User: The target is a glyoxalase from a Chloroflexia bacterium.

Target sequence: MAALRLQHASVPMISGGNEKGRHFYGETLGLTEITPPEVLGTERFVWYTIGDSGDEIHLYTDDRGANSPGQHICIQVDDPVAVRQTLETRGYETSDTDAIPNRPRFFTHDPFGNRVEISAILGPYAWTGLAVAPRPGPGVRPWRRLPRK

Starting minibinder: MSSDSDEDQPELATLEVERSGNTVLLQVGIRFPDEPDEIHYYHVVIRNGDLRAYKVTKKQRLLPISDEEYEIIARYLEEEGFTIIR

This is the structural model for those sequences.
């Protein structure tokens, strides 16, 4: 037997918060809204997919408030600089955090107070090929030059 | 003597590519002739022919690139078969 992937994360929102959730996750972060199964009803939920992966985020109504400050989801994005600028332009605060190799990242909060991490992924956690000059040799791809104009 | 102009050109040192939907994510390493012992790394995003690129710092920050860096990256990626509208 094997676990295959993290299929979704659930995030609390307040009653009547559906449009605030759509502004953050849908319009600002660009996630694609999907319809929850009819058996669950739709008034208390706003669901998203992330890119083409099929991974999901489920907003659900819970008036008890945001997750604890230590809990957060991380959304991988292609361009964290552009995402950060869009968030800030739309009034969402962002914050820096400790550096992790190959993970340029920052934190924000959704409109309900849940922490959200935004990160690009540049490679493995170990810095194995980005900070060291390549050495020519057997099994190393040859250097290539642009033709002169 | 005849190869001096080849030695004066930037080089594509590394290229790693990942596709996610309509987005192509690339890590591009360029060696510049005036810094022959150093590879400059870039995070590059191509979506529908629109190329955006950032220089990757040793502190894992993404900084804007110059127009010259953009042109070098775009030329190498076009030669590798990527479609770039510029």
């Amino acid at each position: 037997m094997a676990a295959l992937r993290l299929q979704h994360a659930s995030v609390p929102m307040i009653s009547g918060g559906n449009e605030k959730g759509r502004h953050f996750y849908g319009e600002t972060l660009g996630l694609t809204e999907i319809t929850p199964p009819e058996v669950l009803g739709t008034e208390r939920f706003v669901w998203y997919t992330i890119g083409d992966s099929g991974d999901e985020i489920h907003l659900y109504t819970d008036d008890r408030g945001a997750n604890s400050p230590g809990q957060h989801i991380c959304i991988q994005v292609d361009d964290p600089v552009a995402v950060r600028q869009t968030l800030e332009t739309r009034g969402y605060e962002t914050s820096d955090t400790d550096a992790i190799p190959n993970r340029p990242r920052f934190f924000t909060h959704d409109p309900f107070g849940n922490r959200v991490e935004i990160s690009a992924i540049l490679g493995p956690y170990a810095w194995t090929g980005l900070a060291v000059a390549p050495r020519p040799g057997p099994g190393v791809r040859p250097w290539r030059r642009l033709p002169r104009k | 003597m005849s190869s001096d102009s080849d030695e004066d050109q930037p080089e594509l040192a590394t290229l790693e590519v990942e596709r996610s939907g309509n987005t192509v994510l690339l890590q591009v390493g360029i060696r510049f002739p005036d810094e022959p012992d150093e590879i400059h790394y870039y995070h590059v995003v191509i979506r529908n022919g629109d190329l955006r690129a950032y220089k990757v710092t040793k502190k894992q920050r993404l900084l804007p690139i110059s127009d010259e860096e953009y042109e070098i990256i775009a030329r190498y990626l076009e030669e590798e078969g990527f479609t770039i509208i510029r």

Every structure and binding outcome here is predicted, and none is measured.

What does L62R, in the binder's fifth strand, do?

Advisor: Predicted affinity is lower, so the starting design remains the parent, the design each step builds on. L62 rests against the target's P80, V81 and P104, and with arginine the binder has no reliable placement. A charged side chain probably suits this nonpolar patch poorly.

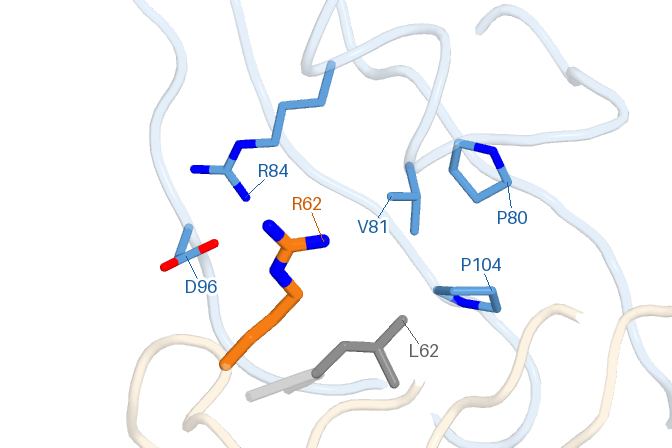
L62R is shown with the old side chain in gray, the new one in orange, and target residues including P80, V81 and P104 in blue. In every panel, a dashed line is a polar contact in that particular model; the text goes by what most predictions agree on, which may be fewer bonds.

User: What about E16F, in the first strand?

Advisor: It is a predicted gain. E16 has no lasting contact with the target, whereas F16 lies against the target's L122, G123 and P124. The ring likely helps by covering nonpolar surface on that loop. This variant becomes the parent.

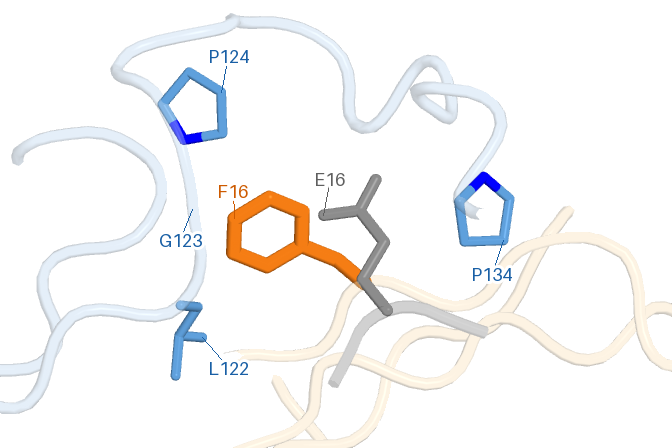
E16F is shown with target residues L122, G123 and P124.

User: And R52Y, in the fourth strand?

Advisor: It ranks lower and is dropped. R52 forms a salt bridge with the target's D79. Tyrosine instead touches D79 and hydrogen-bonds to neighboring D78, while the binder shifts and its second helix loses contacts with target R145 and L146. A positive charge seems the better partner for this acidic spot.

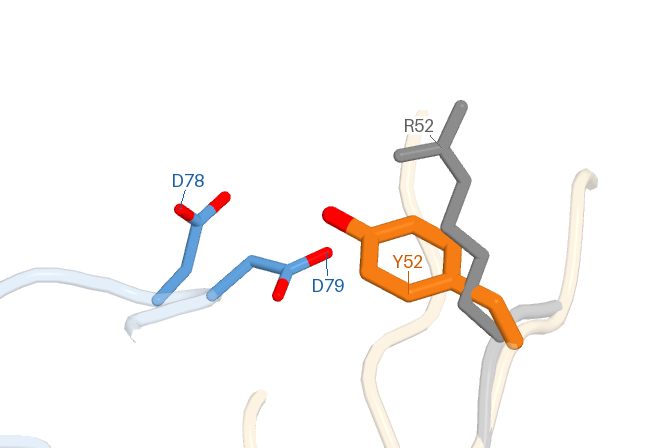
R52Y is shown with target D78 and D79, the old binder overlaid on the new pose.

User: How does L62Y fare?

Advisor: It is a large predicted loss, and the parent stands. Leucine's fit against target P80, V81 and P104 gives way to an uncertain binding mode. Tyrosine is uncharged, so shape may matter here as well as polarity.

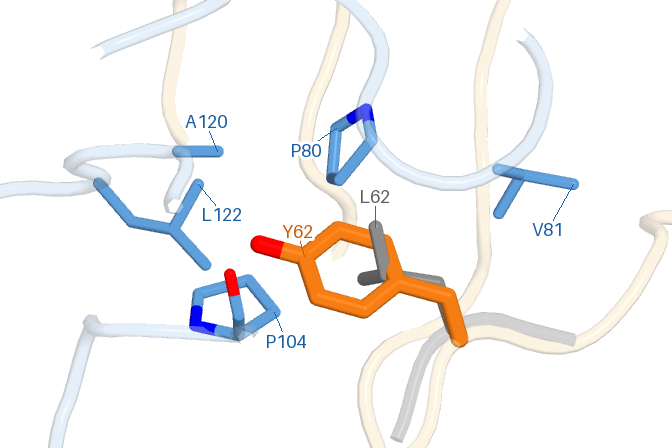
L62Y is overlaid on the earlier pose, with target residues including P80, V81 and P104.

User: What happens with D8V, in the loop after the first helix?

Advisor: Predicted affinity is about the same, so D8 stays. It only grazes the target's R148, and valine finds no steady partner. The binder's I72 and Y76 lose contacts at target R145 and L146, at no evident cost.

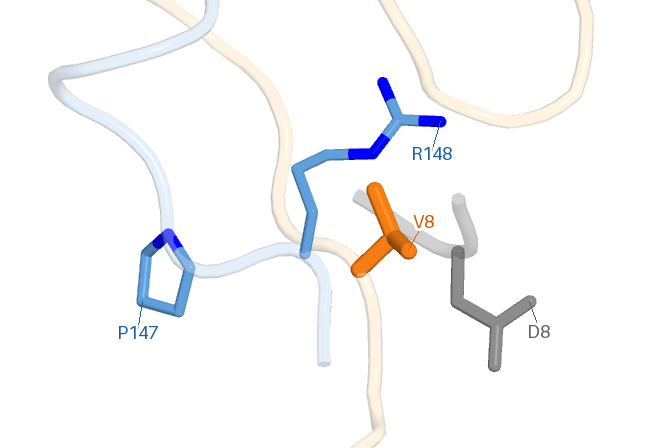
D8V is shown with target P147 and R148.

User: And S5D, within the first helix?

Advisor: This step ranks about level with the parent and is not kept. S5 brushes the target's R148, and aspartate makes no lasting contact despite its complementary charge. The binder's F16 picks up target W127 without apparent benefit.

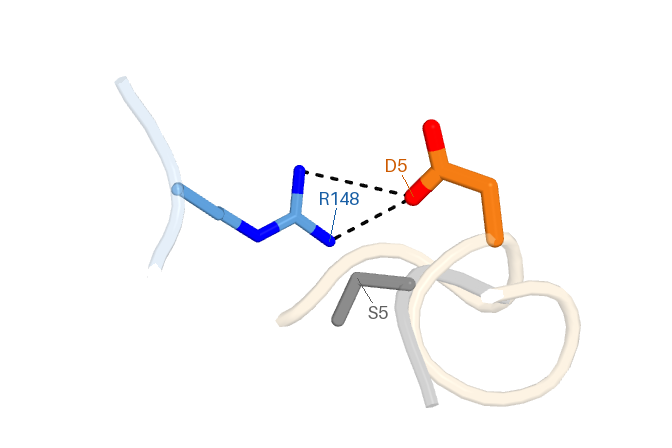
S5D is shown with target R148, the old binder overlaid on the new pose.

User: What does V56S do in the fourth strand?

Advisor: It is predicted to destabilize the complex severely, so valine stays. V56 sits against the target's L122, and the serine variant has no dependable docking. A small polar side chain probably cannot replace that hydrophobic contact.

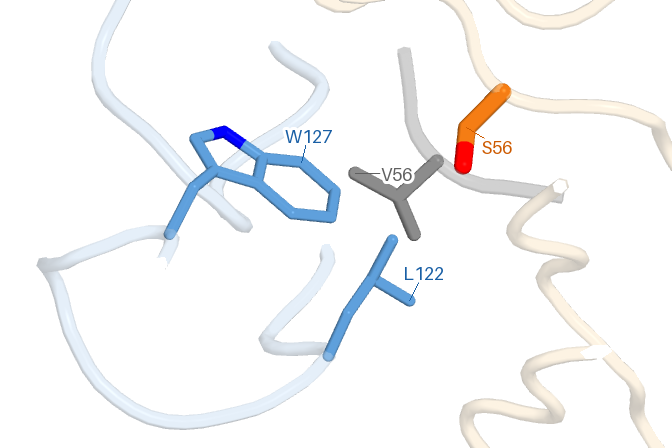
V56S is shown with target L122 and W127.

User: How about S20H, in the first strand?

Advisor: Predicted affinity is higher, and the mutation joins E16F in the parent. S20 has no steady partner, while histidine just reaches the target's D52 and Q76. Elsewhere, the binder's I72 loses contact with target L146. These small changes do not clearly explain the gain.

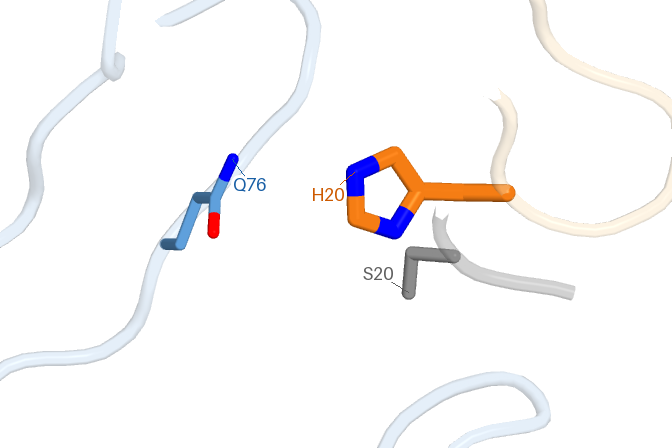
S20H is shown with target Q76.

User: What comes of L25F, in the second strand?

Advisor: It ranks far lower and is set aside. L25 lies against the target's D78, but with phenylalanine the predictions cannot place the binder with certainty. The rigid ring may be too bulky for that space.

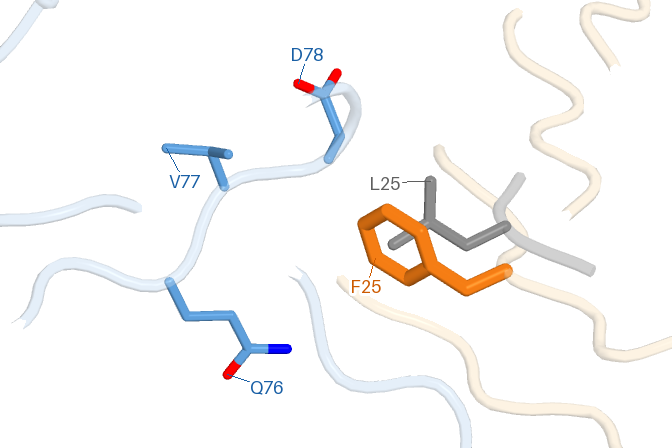
L25F is shown with target Q76, V77 and D78.

User: And Y54S, in the fourth strand?

Advisor: The mutation is predicted to diminish binding sharply, so Y54 is retained. Tyrosine hydrogen-bonds to the target's D79 and presses against both D79 and V81. Serine leaves the complex ill defined, presumably because it has no ring and its hydroxyl cannot reach as far.

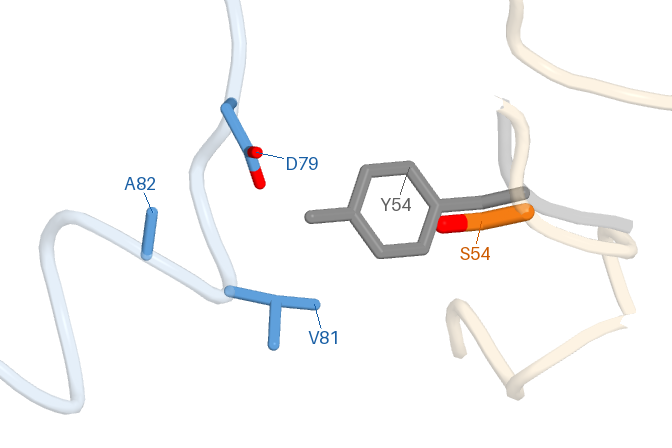
Y54S is shown with target D79, V81 and A82.

User: What does Q60G do in the fifth strand?

Advisor: It is a predicted loss, leaving the parent unchanged. Q60 rests on the target's P101 and hydrogen-bonds to the backbone of N102. Glycine only skims target N102, R103, P104 and L122. The binder shifts and gains contacts with target D52, D78 and D79, which apparently do not make up for the missing side chain.

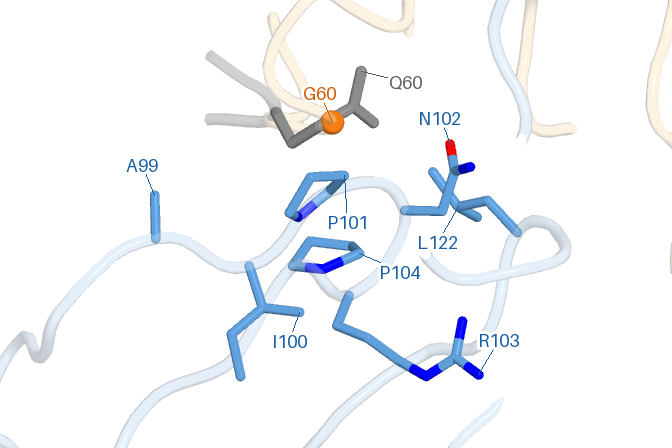
Q60G is shown with the target's A99 to P104 loop and L122.

User: How does K59W, in the loop just before it, compare?

Advisor: It ranks lower, and lysine stays. Either side chain makes only glancing contact with the target's A99, so local contacts explain little. With tryptophan the binder moves and its E80 loses a salt bridge to target R144, which may account for the drop.

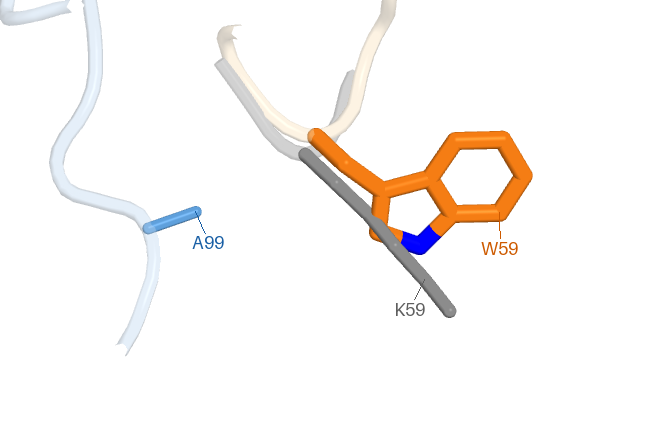
K59W is shown with target A99.

User: What about Q60L?

Advisor: Predicted affinity is far lower, so the parent keeps Q60. No clear bound arrangement emerges. Leucine could in principle cover the target's P101, but its side chain cannot hydrogen-bond to the N102 backbone. Together with Q60G, this suggests that the amide matters.

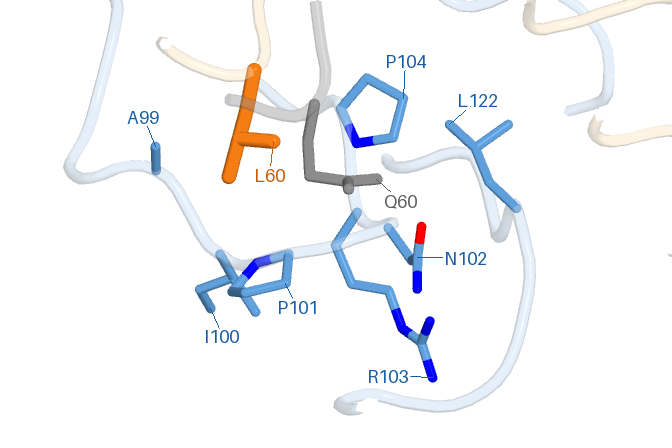
Q60L is shown with the target's A99 to P104 loop and L122.

User: And D6E, in the first helix?

Advisor: Predicted binding is essentially unchanged, and the mutation is not carried forward. D6 leans on the target's R148, while the longer glutamate keeps the charge but hardly reaches it. The binder's F16 also regains contact with target P124.

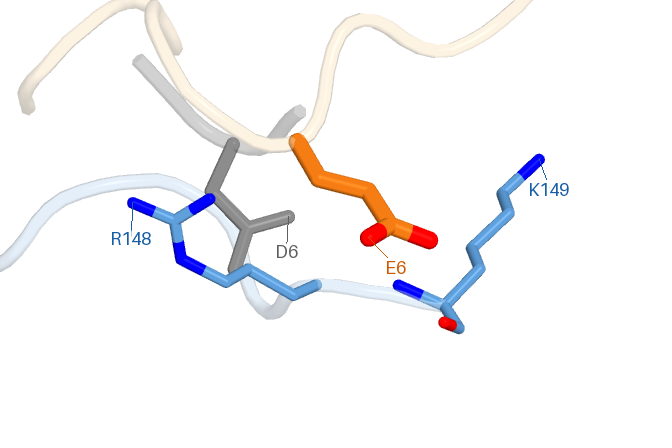
D6E is shown with target R148 and K149.

User: What is the outcome of L62V?

Advisor: It is predicted to destabilize the complex greatly, so leucine remains. The variant finds no trustworthy placement. Valine is nonpolar but shorter and branches nearer the backbone, so it may not reach across target P80, V81 and P104. With arginine and tyrosine also ranking lower, the patch appears to favor leucine's particular size and shape.

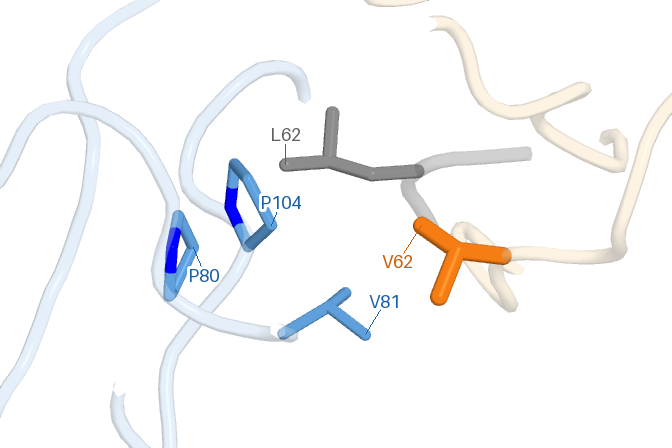
L62V is shown with target P80, V81 and P104.

User: How does Q27L, in the second strand, fare?

Advisor: It is predicted to boost binding greatly and enters the parent. Q27 hydrogen-bonds to the target's N102 and the backbone of L122, and touches L122 and W127. Leucine keeps only the packing against L122. Farther away, the binder's D6 and Q9 gain backbone hydrogen bonds to target R145, and its D8 gains a salt bridge to target R148.

A nonpolar neighbor may suit L122 better, since burying an amide sheds water at a cost that hydrogen bonds do not always repay. The distant contacts could also contribute.

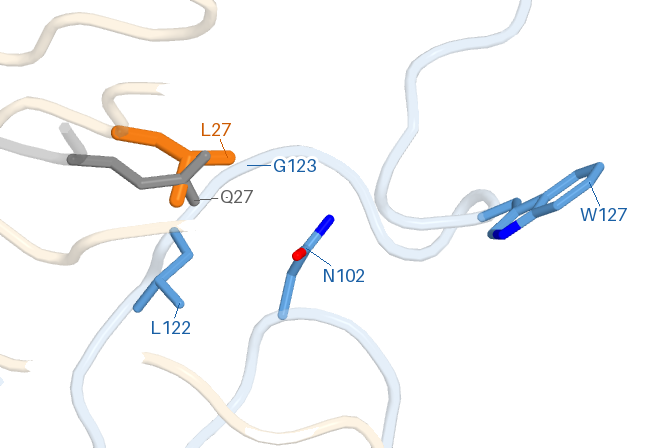
Q27L is shown with target N102, L122, G123 and W127.

User: What about E11D, in the first strand?

Advisor: The step is neutral in predicted affinity, so E11 stays. Both residues contact the target's W143, R144 and R145 and form a salt bridge with R145. The shorter acid seems to do the same job.

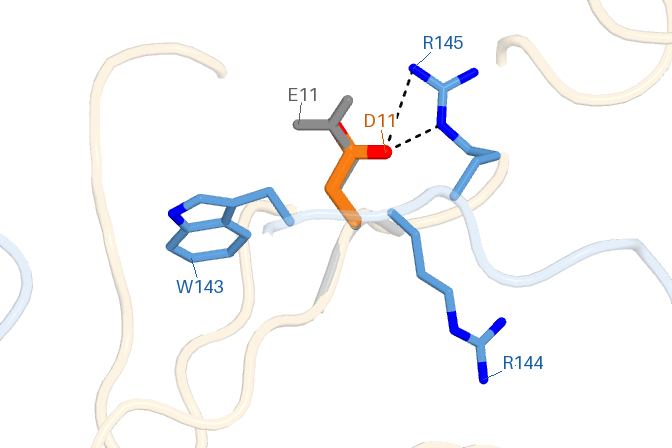
E11D is shown with target W143, R144 and R145.

User: Which design ranks highest overall?

Advisor: The one carrying E16F, S20H and Q27L, whose predicted affinity is far higher than the starting design's.

Its sequence: MSSDSDEDQPELATLFVERHGNTVLLLVGIRFPDEPDEIHYYHVVIRNGDLRAYKVTKKQRLLPISDEEYEIIARYLEEEGFTIIR

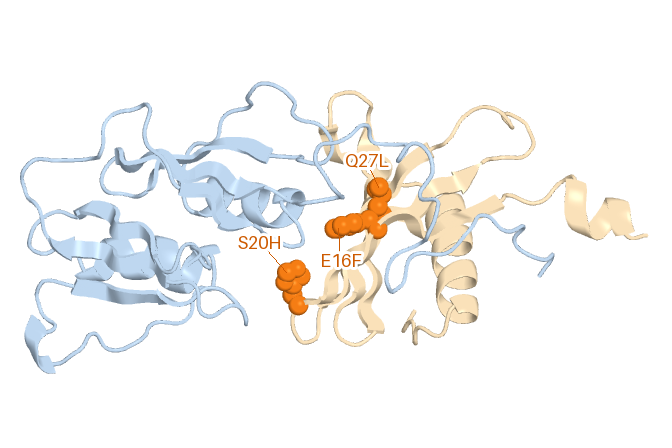
The whole complex is shown with the target in pale blue, the binder in pale orange, and side chains that differ from the start as orange spheres.

User: What does this target want from a binder?

Advisor: The predictions favor hydrophobic cover around the target's L122, supplied by the binder's F16, L27 and V56, and leucine at binder position 62 against target P80, V81 and P104. At the target's D78 and D79, they favor the binder's positively charged R52, the ring and hydroxyl of Y54, and leucine at 25. Glutamine is preferred at binder position 60, where it bonds to the target's N102 backbone. Histidine at 20 is also favored, for unclear reasons.

The target's arginine-rich tail, from R141 to R148, pairs with the backbone of the binder's first strand and forms salt bridges with binder D8, E11, E79 and E80. The mutations tried at binder positions 5, 6, 8 and 11 make little predicted difference, while 79 and 80 are untested.

In the binder, the predictions argue against shrinking 54 or 56 to serine, replacing Q60 or L62, and placing bulky aromatic residues at 25, 52 or 59.